The target is the protein component of ribonuclease P from a Candidatus Uhrbacteria bacterium.

Target sequence: MVPKENRLRKREDFDRIWKQGRSRHGKLLGLRFAPNQDKVGRCGIMVGLKVSKRATRRNHLRRRIREALRREFLPILGAFDVIIMAHPQSAGASYVDIKKELAFLFGKAGLFKKSS

Starting nanobody, numbered sequentially along the chain: DVQLVESGGGLVQPGGSLRLSCAASGRTFSDYIFGWFRQAPGKAREFVVAITRRYIYTDAVSLEGRFTISRDNAKNTVYLQINSLRPEDTAVYYCASLVPDGDNYWFVPSSVDYWGQGTLVTVSS

Modelled complex:
């Protein structure tokens, strides 16, 4: 479960990210992201019908993405709002595949906390 | 189903302007997300700009302000105005549409539902 303070929930925030953000794409997932004012990284997950028409399959994928975020990426995410969106090819993706792709995408997008 | 037919491509001089048109046939034009991709010789097809019901969005490459997308729902047509044309804008330009899937608004080749045939833009050097 993603901690409450790390959840991207408000429609205004999604709209801002879509209007002002930037994107990075992999084979399985894509990111749309923008800096935020709160200095706490926040994530939202979108898995649509193009991935699977079965709600149980979509929920399984959402859970795998959520768990990867909670365990691996939220602790080191900088002050960004991030929408993670599943490409249709992600329907059969394993946890390991998701973790690898998130690491690649977060790295390419420069989303990790900076040391100085 | 939706069919997309691009027109308006051609040979232009650097610094010139072109307006590309994409005629959409189908019944649900106002709800569909439309966008433009381009493919230069020997390059991958790249995203240029998209228009949804509520927003226009681009990636950083297209933020120079030279590319303007618009739509005319009465004519079922999407336009791409390209100003200050440069030789590197030479490409086949593809109209693309995506049927909305909840809040999924992104344009990547794998998520596109309908492609046009493309219209060639050549900027002479």
């Amino acid at each position: 479960m993603v901690p409450k303070e790390n959840r991207l929930r408000k429609r205004e925030d999604f709209d801002r990210i879509w209007k002002q953000g930037r994107s990075r794409h992999g084979k399985l997932l894509g990111l749309r992201f923008a800096p935020n004012q709160d200095k706490v990284g926040r994530c939202g997950i979108m898995v649509g019908l193009k991935v699977s028409k079965r709600a149980t399959r979509r929920n399984h994928l959402r859970r795998r993405i959520r768990e990867a975020l909670r365990r691996e990426f939220l602790p080191i995410l900088g002050a960004f709002d991030v929408i993670i969106m599943a490409h249709p090819q992600s329907a059969g993706a394993s946890y390991v595949d998701i973790k690898k792709e998130l690491a690649f995408l977060f790295g390419k997008a420069g989303l990790f906390k900076k040391s100085s | 189903d939706v069919q997309l037919v691009e027109s308006g491509g051609g040979l232009v001089q650097p610094g010139g302007s072109l307006r590309l048109s994409c005629a959409a046939s189908g019944r649900t034009f106002s709800d569909y997300i439309f966008g433009w991709f381009r493919q230069a010789p020997g390059k991958a097809r790249e995203f240029v700009v998209a228009i949804t019901r509520r927003y226009i969005y681009t990636d950083a490459v297209s933020l120079e302000g030279r590319f303007t997308i618009s739509r005319d729902n009465a004519k079922n047509t999407v336009y791409l105005q390209i100003n200050s044309l440069r030789p590197e804008d030479t490409a086949v330009y593809y109209c693309a549409s995506l049927v909305p899937d909840g809040d999924n608004y992104w344009f990547v080749p794998s998520s596109v539902d309908y492609w046009g045939q493309g219209t060639l833009v050549t900027v002479s050097s």

All structures and effects on binding described here are computed from a model's assessment of the interface, and none is measured.

## Design 1: Arg54Gln + Trp106Asn

In the starting nanobody, the first template, Arg54 of CDR2 forms a salt bridge with target Asp15 and lies near the like-charged Arg11. Trp106 of CDR3 spreads across target Trp18, His25, Gly30, Met85, Ala86 and His87.

The pair of edits is predicted to weaken binding. No reliable pose emerges, so the new contacts are unknown. Losing either the charge pair or the broad nonpolar surface could be responsible.

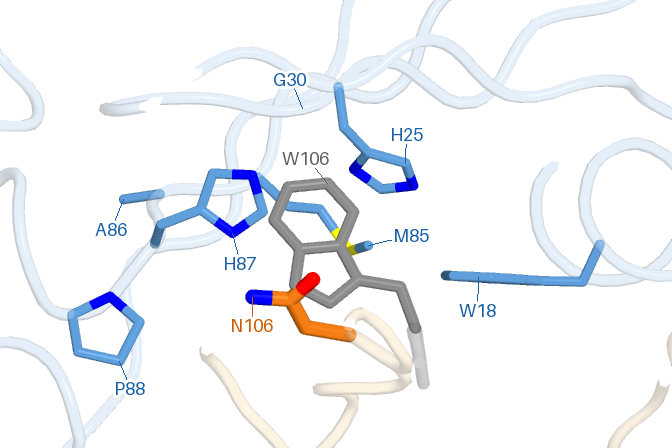
Trp106Asn laid onto the template's pose near target Trp18, His25 and His87, with the old side chain gray, the new one orange and target residues blue. Here and below, any dashes link polar atoms that lie close in one sampled model; the text follows the consensus of the predictions, so the two can differ.

## Design 2: Leu98Glu + Trp106Ile

Both edits fall in CDR3, where Leu98 only grazes target Lys50 and Trp106 covers the patch from target Trp18 to His87.

This design ranks far better and becomes the template. Glu98 packs against Lys50, while Ile106 keeps only His87. In CDR2, the Thr58 backbone gains a hydrogen bond to target Arg32, Asp59 gains one to the target Ser23 backbone, and Val61 meets target Arg22. Binder Asp101 leaves target Gly48. An acid beside a lysine may help, and a smaller residue at 106 may let CDR2 settle closer, but neither edit is tested alone.

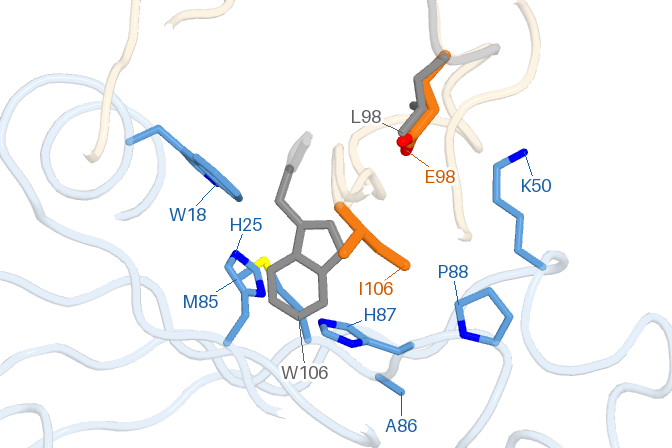
Leu98Glu and Trp106Ile with target Lys50, Trp18, His25 and His87.

## Design 3: Tyr57Asn

Tyr57 in CDR2 rests against target Trp18. With asparagine in its place, the nanobody is predicted to bind worse. Asn57 hydrogen-bonds to target Arg32 but no longer packs on Trp18, which suggests that the new polar contact does not repay the loss of an aromatic ring.

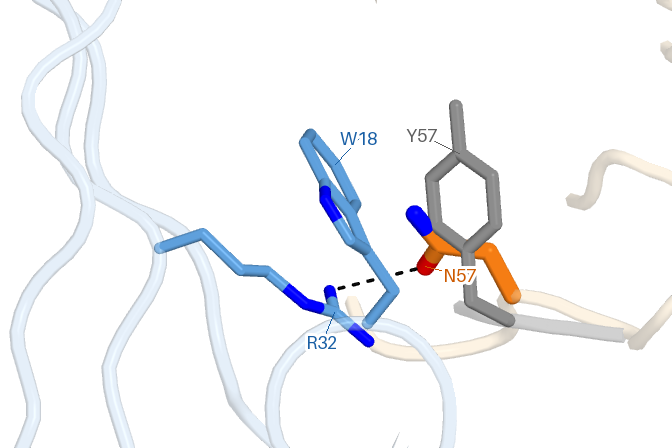
Tyr57Asn beside target Trp18 and Arg32.

## Design 4: Ile56Thr

Ile56 in CDR2 makes only glancing contact with target Lys19. The edit is predicted to strengthen binding and is carried forward. Thr56 is just as peripheral, so the contacts do not explain the gain. Threonine keeps the branched shape with less nonpolar surface, which may suit the loop.

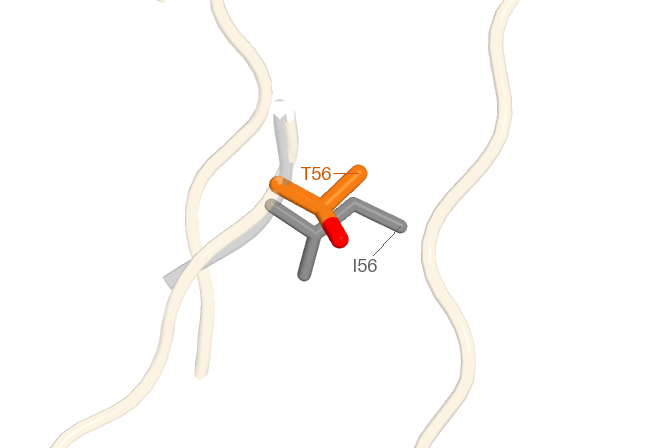
Ile56Thr, with no target residue close enough to be drawn.

## Design 5: Tyr105Glu

Tyr105 in CDR3 also packs against target Trp18. Replacing it with glutamate ranks far worse and leaves no dependable pose. A carboxylate is probably a poor substitute for a ring against the largely nonpolar tryptophan, even on a target rich in basic residues.

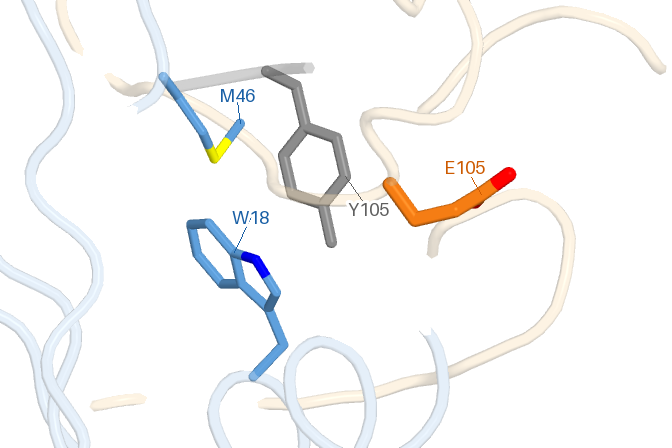
Tyr105Glu laid onto the template's pose near target Trp18 and Met46.

## Design 6: Arg54Ile + Tyr57Lys

Binder Arg54 pairs with target Asp15 near Arg11, and in the current template Tyr57 touches both target Trp18 and Arg32.

Predicted binding weakens greatly, and the complex cannot be modelled with confidence. Isoleucine cannot form the salt bridge, and lysine would bring positive charge toward Arg32. Either change might account for the result.

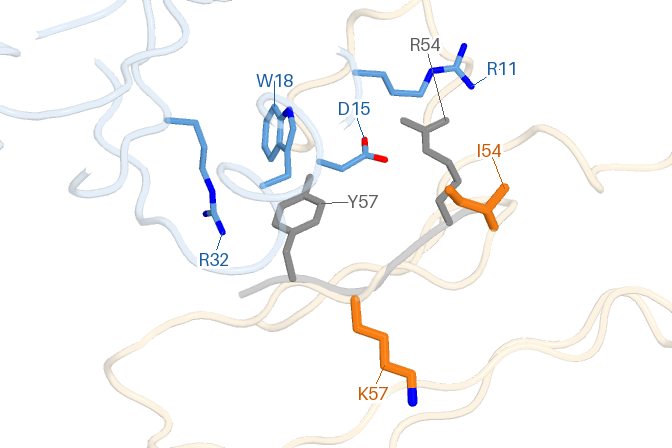
Arg54Ile and Tyr57Lys laid onto the template's pose with target Arg11, Asp15, Trp18 and Arg32.

## Design 7: Tyr57Arg

Here only binder Tyr57, lying against target Trp18 and Arg32, is changed. The design ranks far worse.

Arg57 still packs on Trp18, but its charge sits close to that of Arg32. Binder Tyr55 loses its packing on target Asp15, and a new hydrogen bond from binder Ser110 to target Gln89 does not compensate. Repulsion probably adds to the cost of losing the ring, which would explain why arginine fares worse than neutral asparagine.

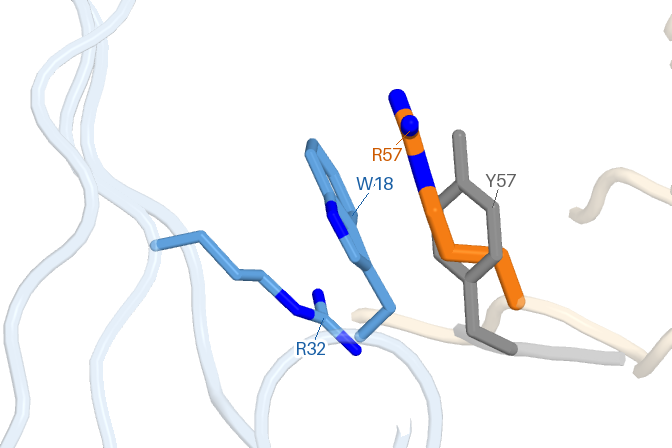
Tyr57Arg beside target Trp18 and Arg32.

## Design 8: Phe29Ser + Ile106Phe

Phe29 in CDR1 has no consistent contact with the target, and Ile106 in CDR3 packs on target His87. Together the edits are predicted to weaken binding sharply.

Ser29 likewise makes no steady contact, while Phe106 reaches target His25, Met85, Ala86 and His87. Binder Asp101 regains target Gly48, but Glu98 and Ser111 stop packing on target Lys50. The larger ring may shift CDR3, or losing Phe29 may disturb the nanobody's own packing.

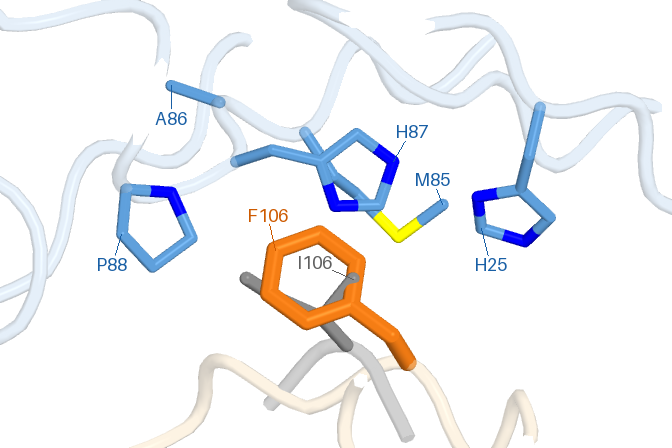
Ile106Phe among target His25, Met85, Ala86, His87 and Pro88.

## Design 9: Tyr105Phe

This edit removes only the hydroxyl from binder Tyr105, whose ring lies against target Trp18. The design is predicted to bind better and becomes the template.

Phe105 keeps the same contact. The position appears to favor a nonpolar ring, perhaps because the hydroxyl gives up water without finding a good partner, although the contacts alone do not show this.

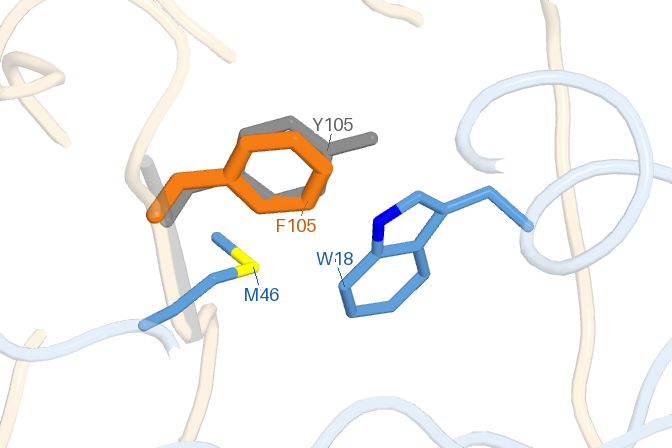
Tyr105Phe with target Trp18 and Met46.

## Design 10: Arg54His + Ile106Val

Binder Arg54 now packs against target Arg11 as well as pairing with Asp15, and Ile106 touches target His87. The combination ranks worse.

His54 hydrogen-bonds to Arg11, but the salt bridge is gone. Val106 contacts target Met85 instead of His87, and the binder Ser111 backbone loses its hydrogen bond to target Lys50. Relieving the like-charge contact may be worth less than pairing with Asp15, though the shorter side chain at 106 could equally be the cause.

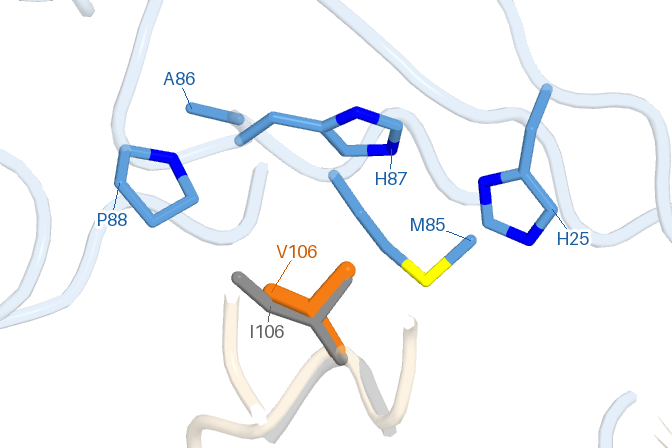
Ile106Val near target His25, Met85 and His87.

## Design 11: Val99Arg

Val99 in CDR3 just brushes target Lys50. Arginine leaves predicted binding essentially unchanged, and the template keeps valine. Arg99 hardly meets Lys50 either, so its charge can probably stay in solvent, in contrast to the arginine placed at binder position 57.

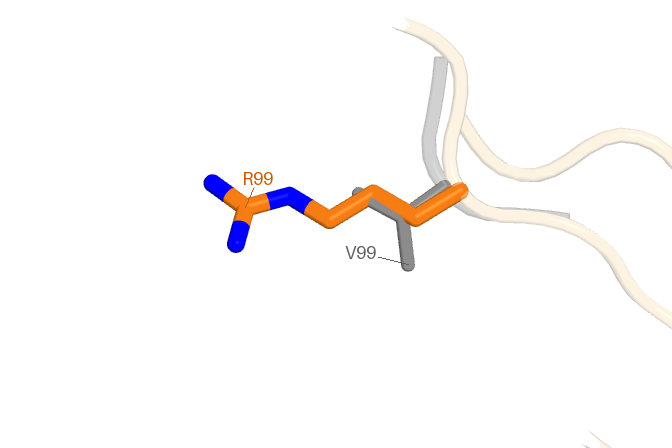
Val99Arg, with no target residue near enough to be shown.

## Design 12: Tyr55Gly

Tyr55 in CDR2 lies along a target helix, touching Asp15, Trp18 and Lys19. With glycine there, the design is predicted to bind far worse.

Gly55 has no lasting contact, and its neighbors lose theirs: Tyr57 with target Trp18, the Thr58 backbone with target Arg32, and Asp59 a hydrogen bond with target Ser23. The tyrosine seems to seat the whole loop, and the flexibility of glycine may loosen it further.

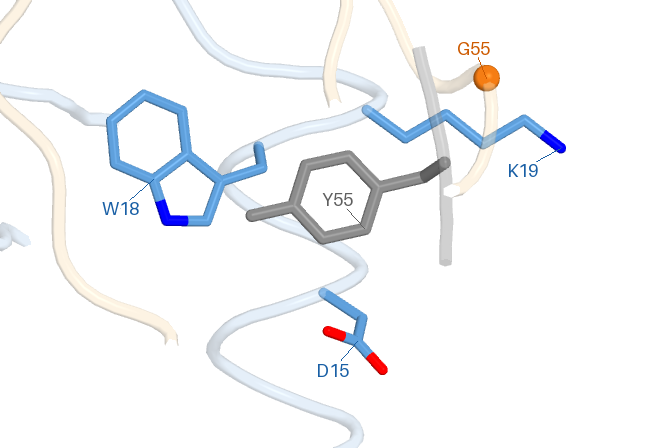
Tyr55Gly against target Asp15, Trp18 and Lys19.

## Design 13: Tyr57Ile + Phe105Gln

Binder Tyr57 and Phe105 both pack on target Trp18, from CDR2 and CDR3 respectively. Replacing the two rings ranks far worse.

Ile57 and Gln105 still touch Trp18. However, binder Asp59 loses packing and a hydrogen bond with target Ser23, and Glu98 slips off target Lys50, although the Val99 backbone gains a hydrogen bond to that lysine. Merely reaching Trp18 seems insufficient, and flat rings may position the loops better.

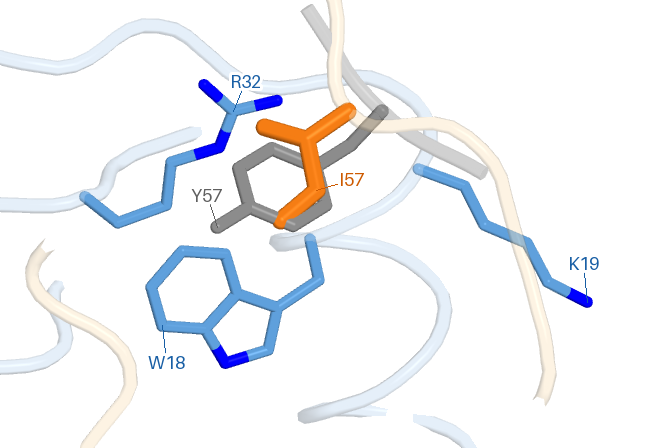
Tyr57Ile with target Trp18, Lys19 and Arg32.

## Design 14: Tyr55Ile + Ile106Met

Binder Tyr55 covers target Asp15, Trp18 and Lys19, while Ile106 meets target His87. These edits are predicted to weaken binding substantially.

Ile55 keeps the same partners, and Met106 adds target Met85 and Ala86. As with Phe106, wider contact here coincides with binder Glu98 and Ser111 losing their packing on target Lys50. A longer side chain may displace CDR3, but the missing ring at 55 could matter as much.

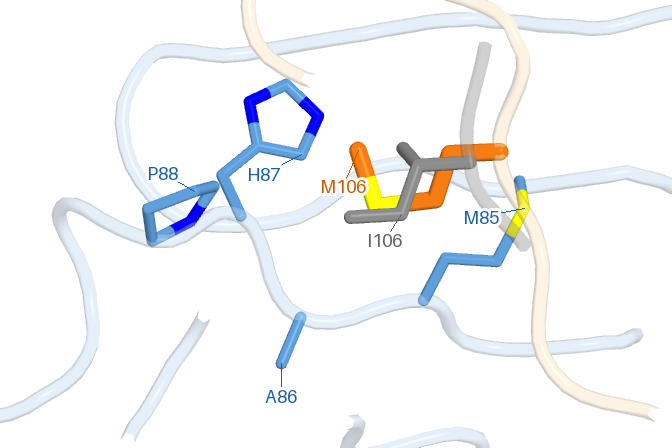
Ile106Met beside target Met85, Ala86, His87 and Pro88.

## Design 15: Asp59Tyr + Val108Ile

Asp59 in CDR2 forms a salt bridge with target Arg32 and hydrogen-bonds to both the backbone and side chain of target Ser23. Val108 in CDR3 packs on target His25. The design ranks far below the template.

Tyr59 packs on Ser23 and His25 without those polar bonds, Ile108 touches His25 and target His87, and binder Tyr55 loses target Asp15. Loss of the aspartate's network is a plausible cause, though crowding around His25 may contribute.

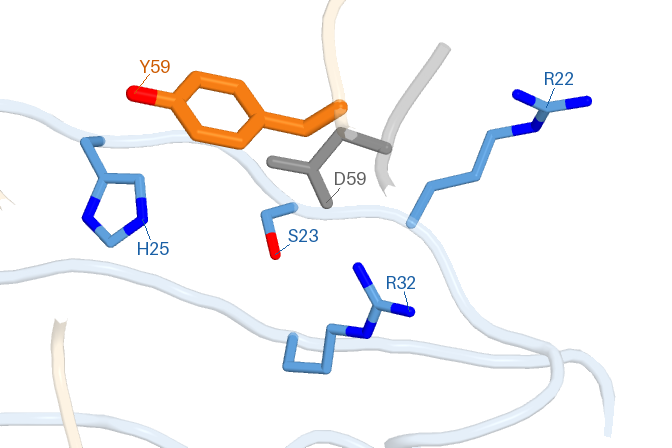
Asp59Tyr among target Arg22, Ser23, His25 and Arg32.

## Design 16: Asp113Tyr

Asp113, near the end of CDR3, forms a salt bridge with target Lys50. Tyrosine here is predicted to bind far worse, with no trustworthy pose. Since the edit stands alone, it points to the charge pair as an important anchor, although the added bulk may also interfere.

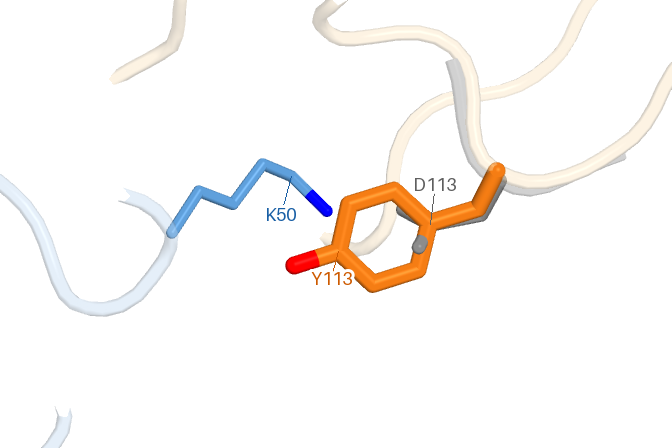
Asp113Tyr laid onto the template's pose beside target Lys50.

## Design 17: Phe105Leu + Ser110Gly

In CDR3, Phe105 packs on target Trp18, and Ser110 lightly touches target Pro88 and Gln89. Predicted binding is much weaker after these edits.

Leu105 and Gly110 keep the same partners, so the contacts offer no explanation. Leucine may fit the tryptophan less well than a ring does, or glycine may make the loop too mobile.

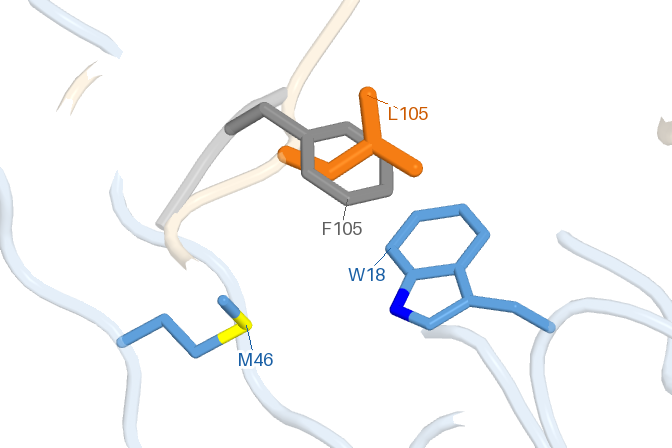
Phe105Leu near target Trp18 and Met46.

## Design 18: Tyr57Lys + Asp101Thr

Binder Tyr57 packs on target Trp18, while Asp101 in CDR3 packs on target Leu49 and hydrogen-bonds to its backbone. The design ranks far worse, and its pose is too uncertain to interpret.

The result fits the other designs with a positive charge at 57, near target Arg32. Threonine might also lose the backbone bond, but its share cannot be separated.

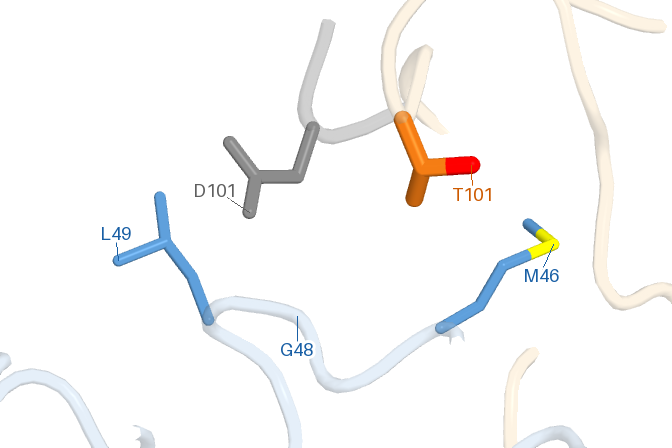
Asp101Thr laid onto the template's pose near target Met46, Gly48 and Leu49.

## What the predictions favor

The best design overall is design 9, which carries Ile56Thr + Leu98Glu + Tyr105Phe + Trp106Ile. It ranks far better than the starting nanobody and has a confidently predicted interface.

Final sequence: DVQLVESGGGLVQPGGSLRLSCAASGRTFSDYIFGWFRQAPGKAREFVVAITRRYTYTDAVSLEGRFTISRDNAKNTVYLQINSLRPEDTAVYYCASEVPDGDNFIFVPSSVDYWGQGTLVTVSS

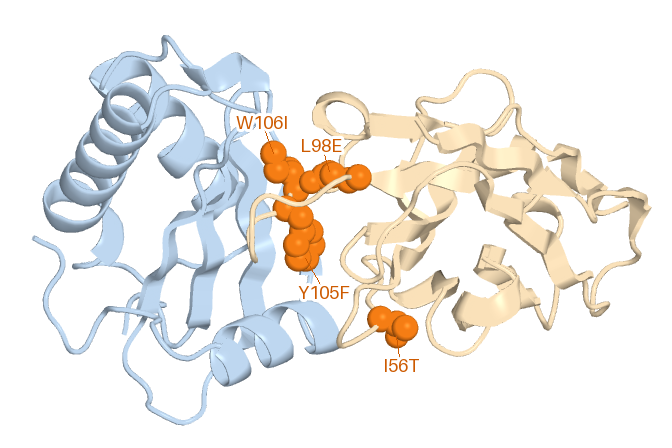
The final complex, with the target pale blue, the nanobody pale orange and the side chains that differ from the start as orange spheres.

The predictions favor aromatic rings around target Trp18, supplied by tyrosines at binder positions 55 and 57 and phenylalanine at 105. Every design that removes one of these rings ranks worse.

Around that center, they favor acids facing the target's basic residues. Binder Asp59 pairs with target Arg32 and bonds to Ser23, while Asp113 pairs with target Lys50, supported by Glu98 and Ser111. Binder Asp101 holds the target Leu49 backbone, and Arg54 supplies the reverse charge pair with target Asp15. Among these positions, only 113 is tested alone.

At binder position 106, the best design sets a compact isoleucine against target His87, though the evidence comes entirely from paired edits. At the periphery, threonine is favored over isoleucine at 56, and 99 tolerates arginine.

The changes to avoid are positive charge at binder position 57, an acid at 105, glycine at 55, and trading the salt bridge at 113 for bulk. Wider contact at one position is no assurance of stronger predicted binding, especially when the packing on target Lys50 or the bonds to Ser23 and Arg32 are lost along with it.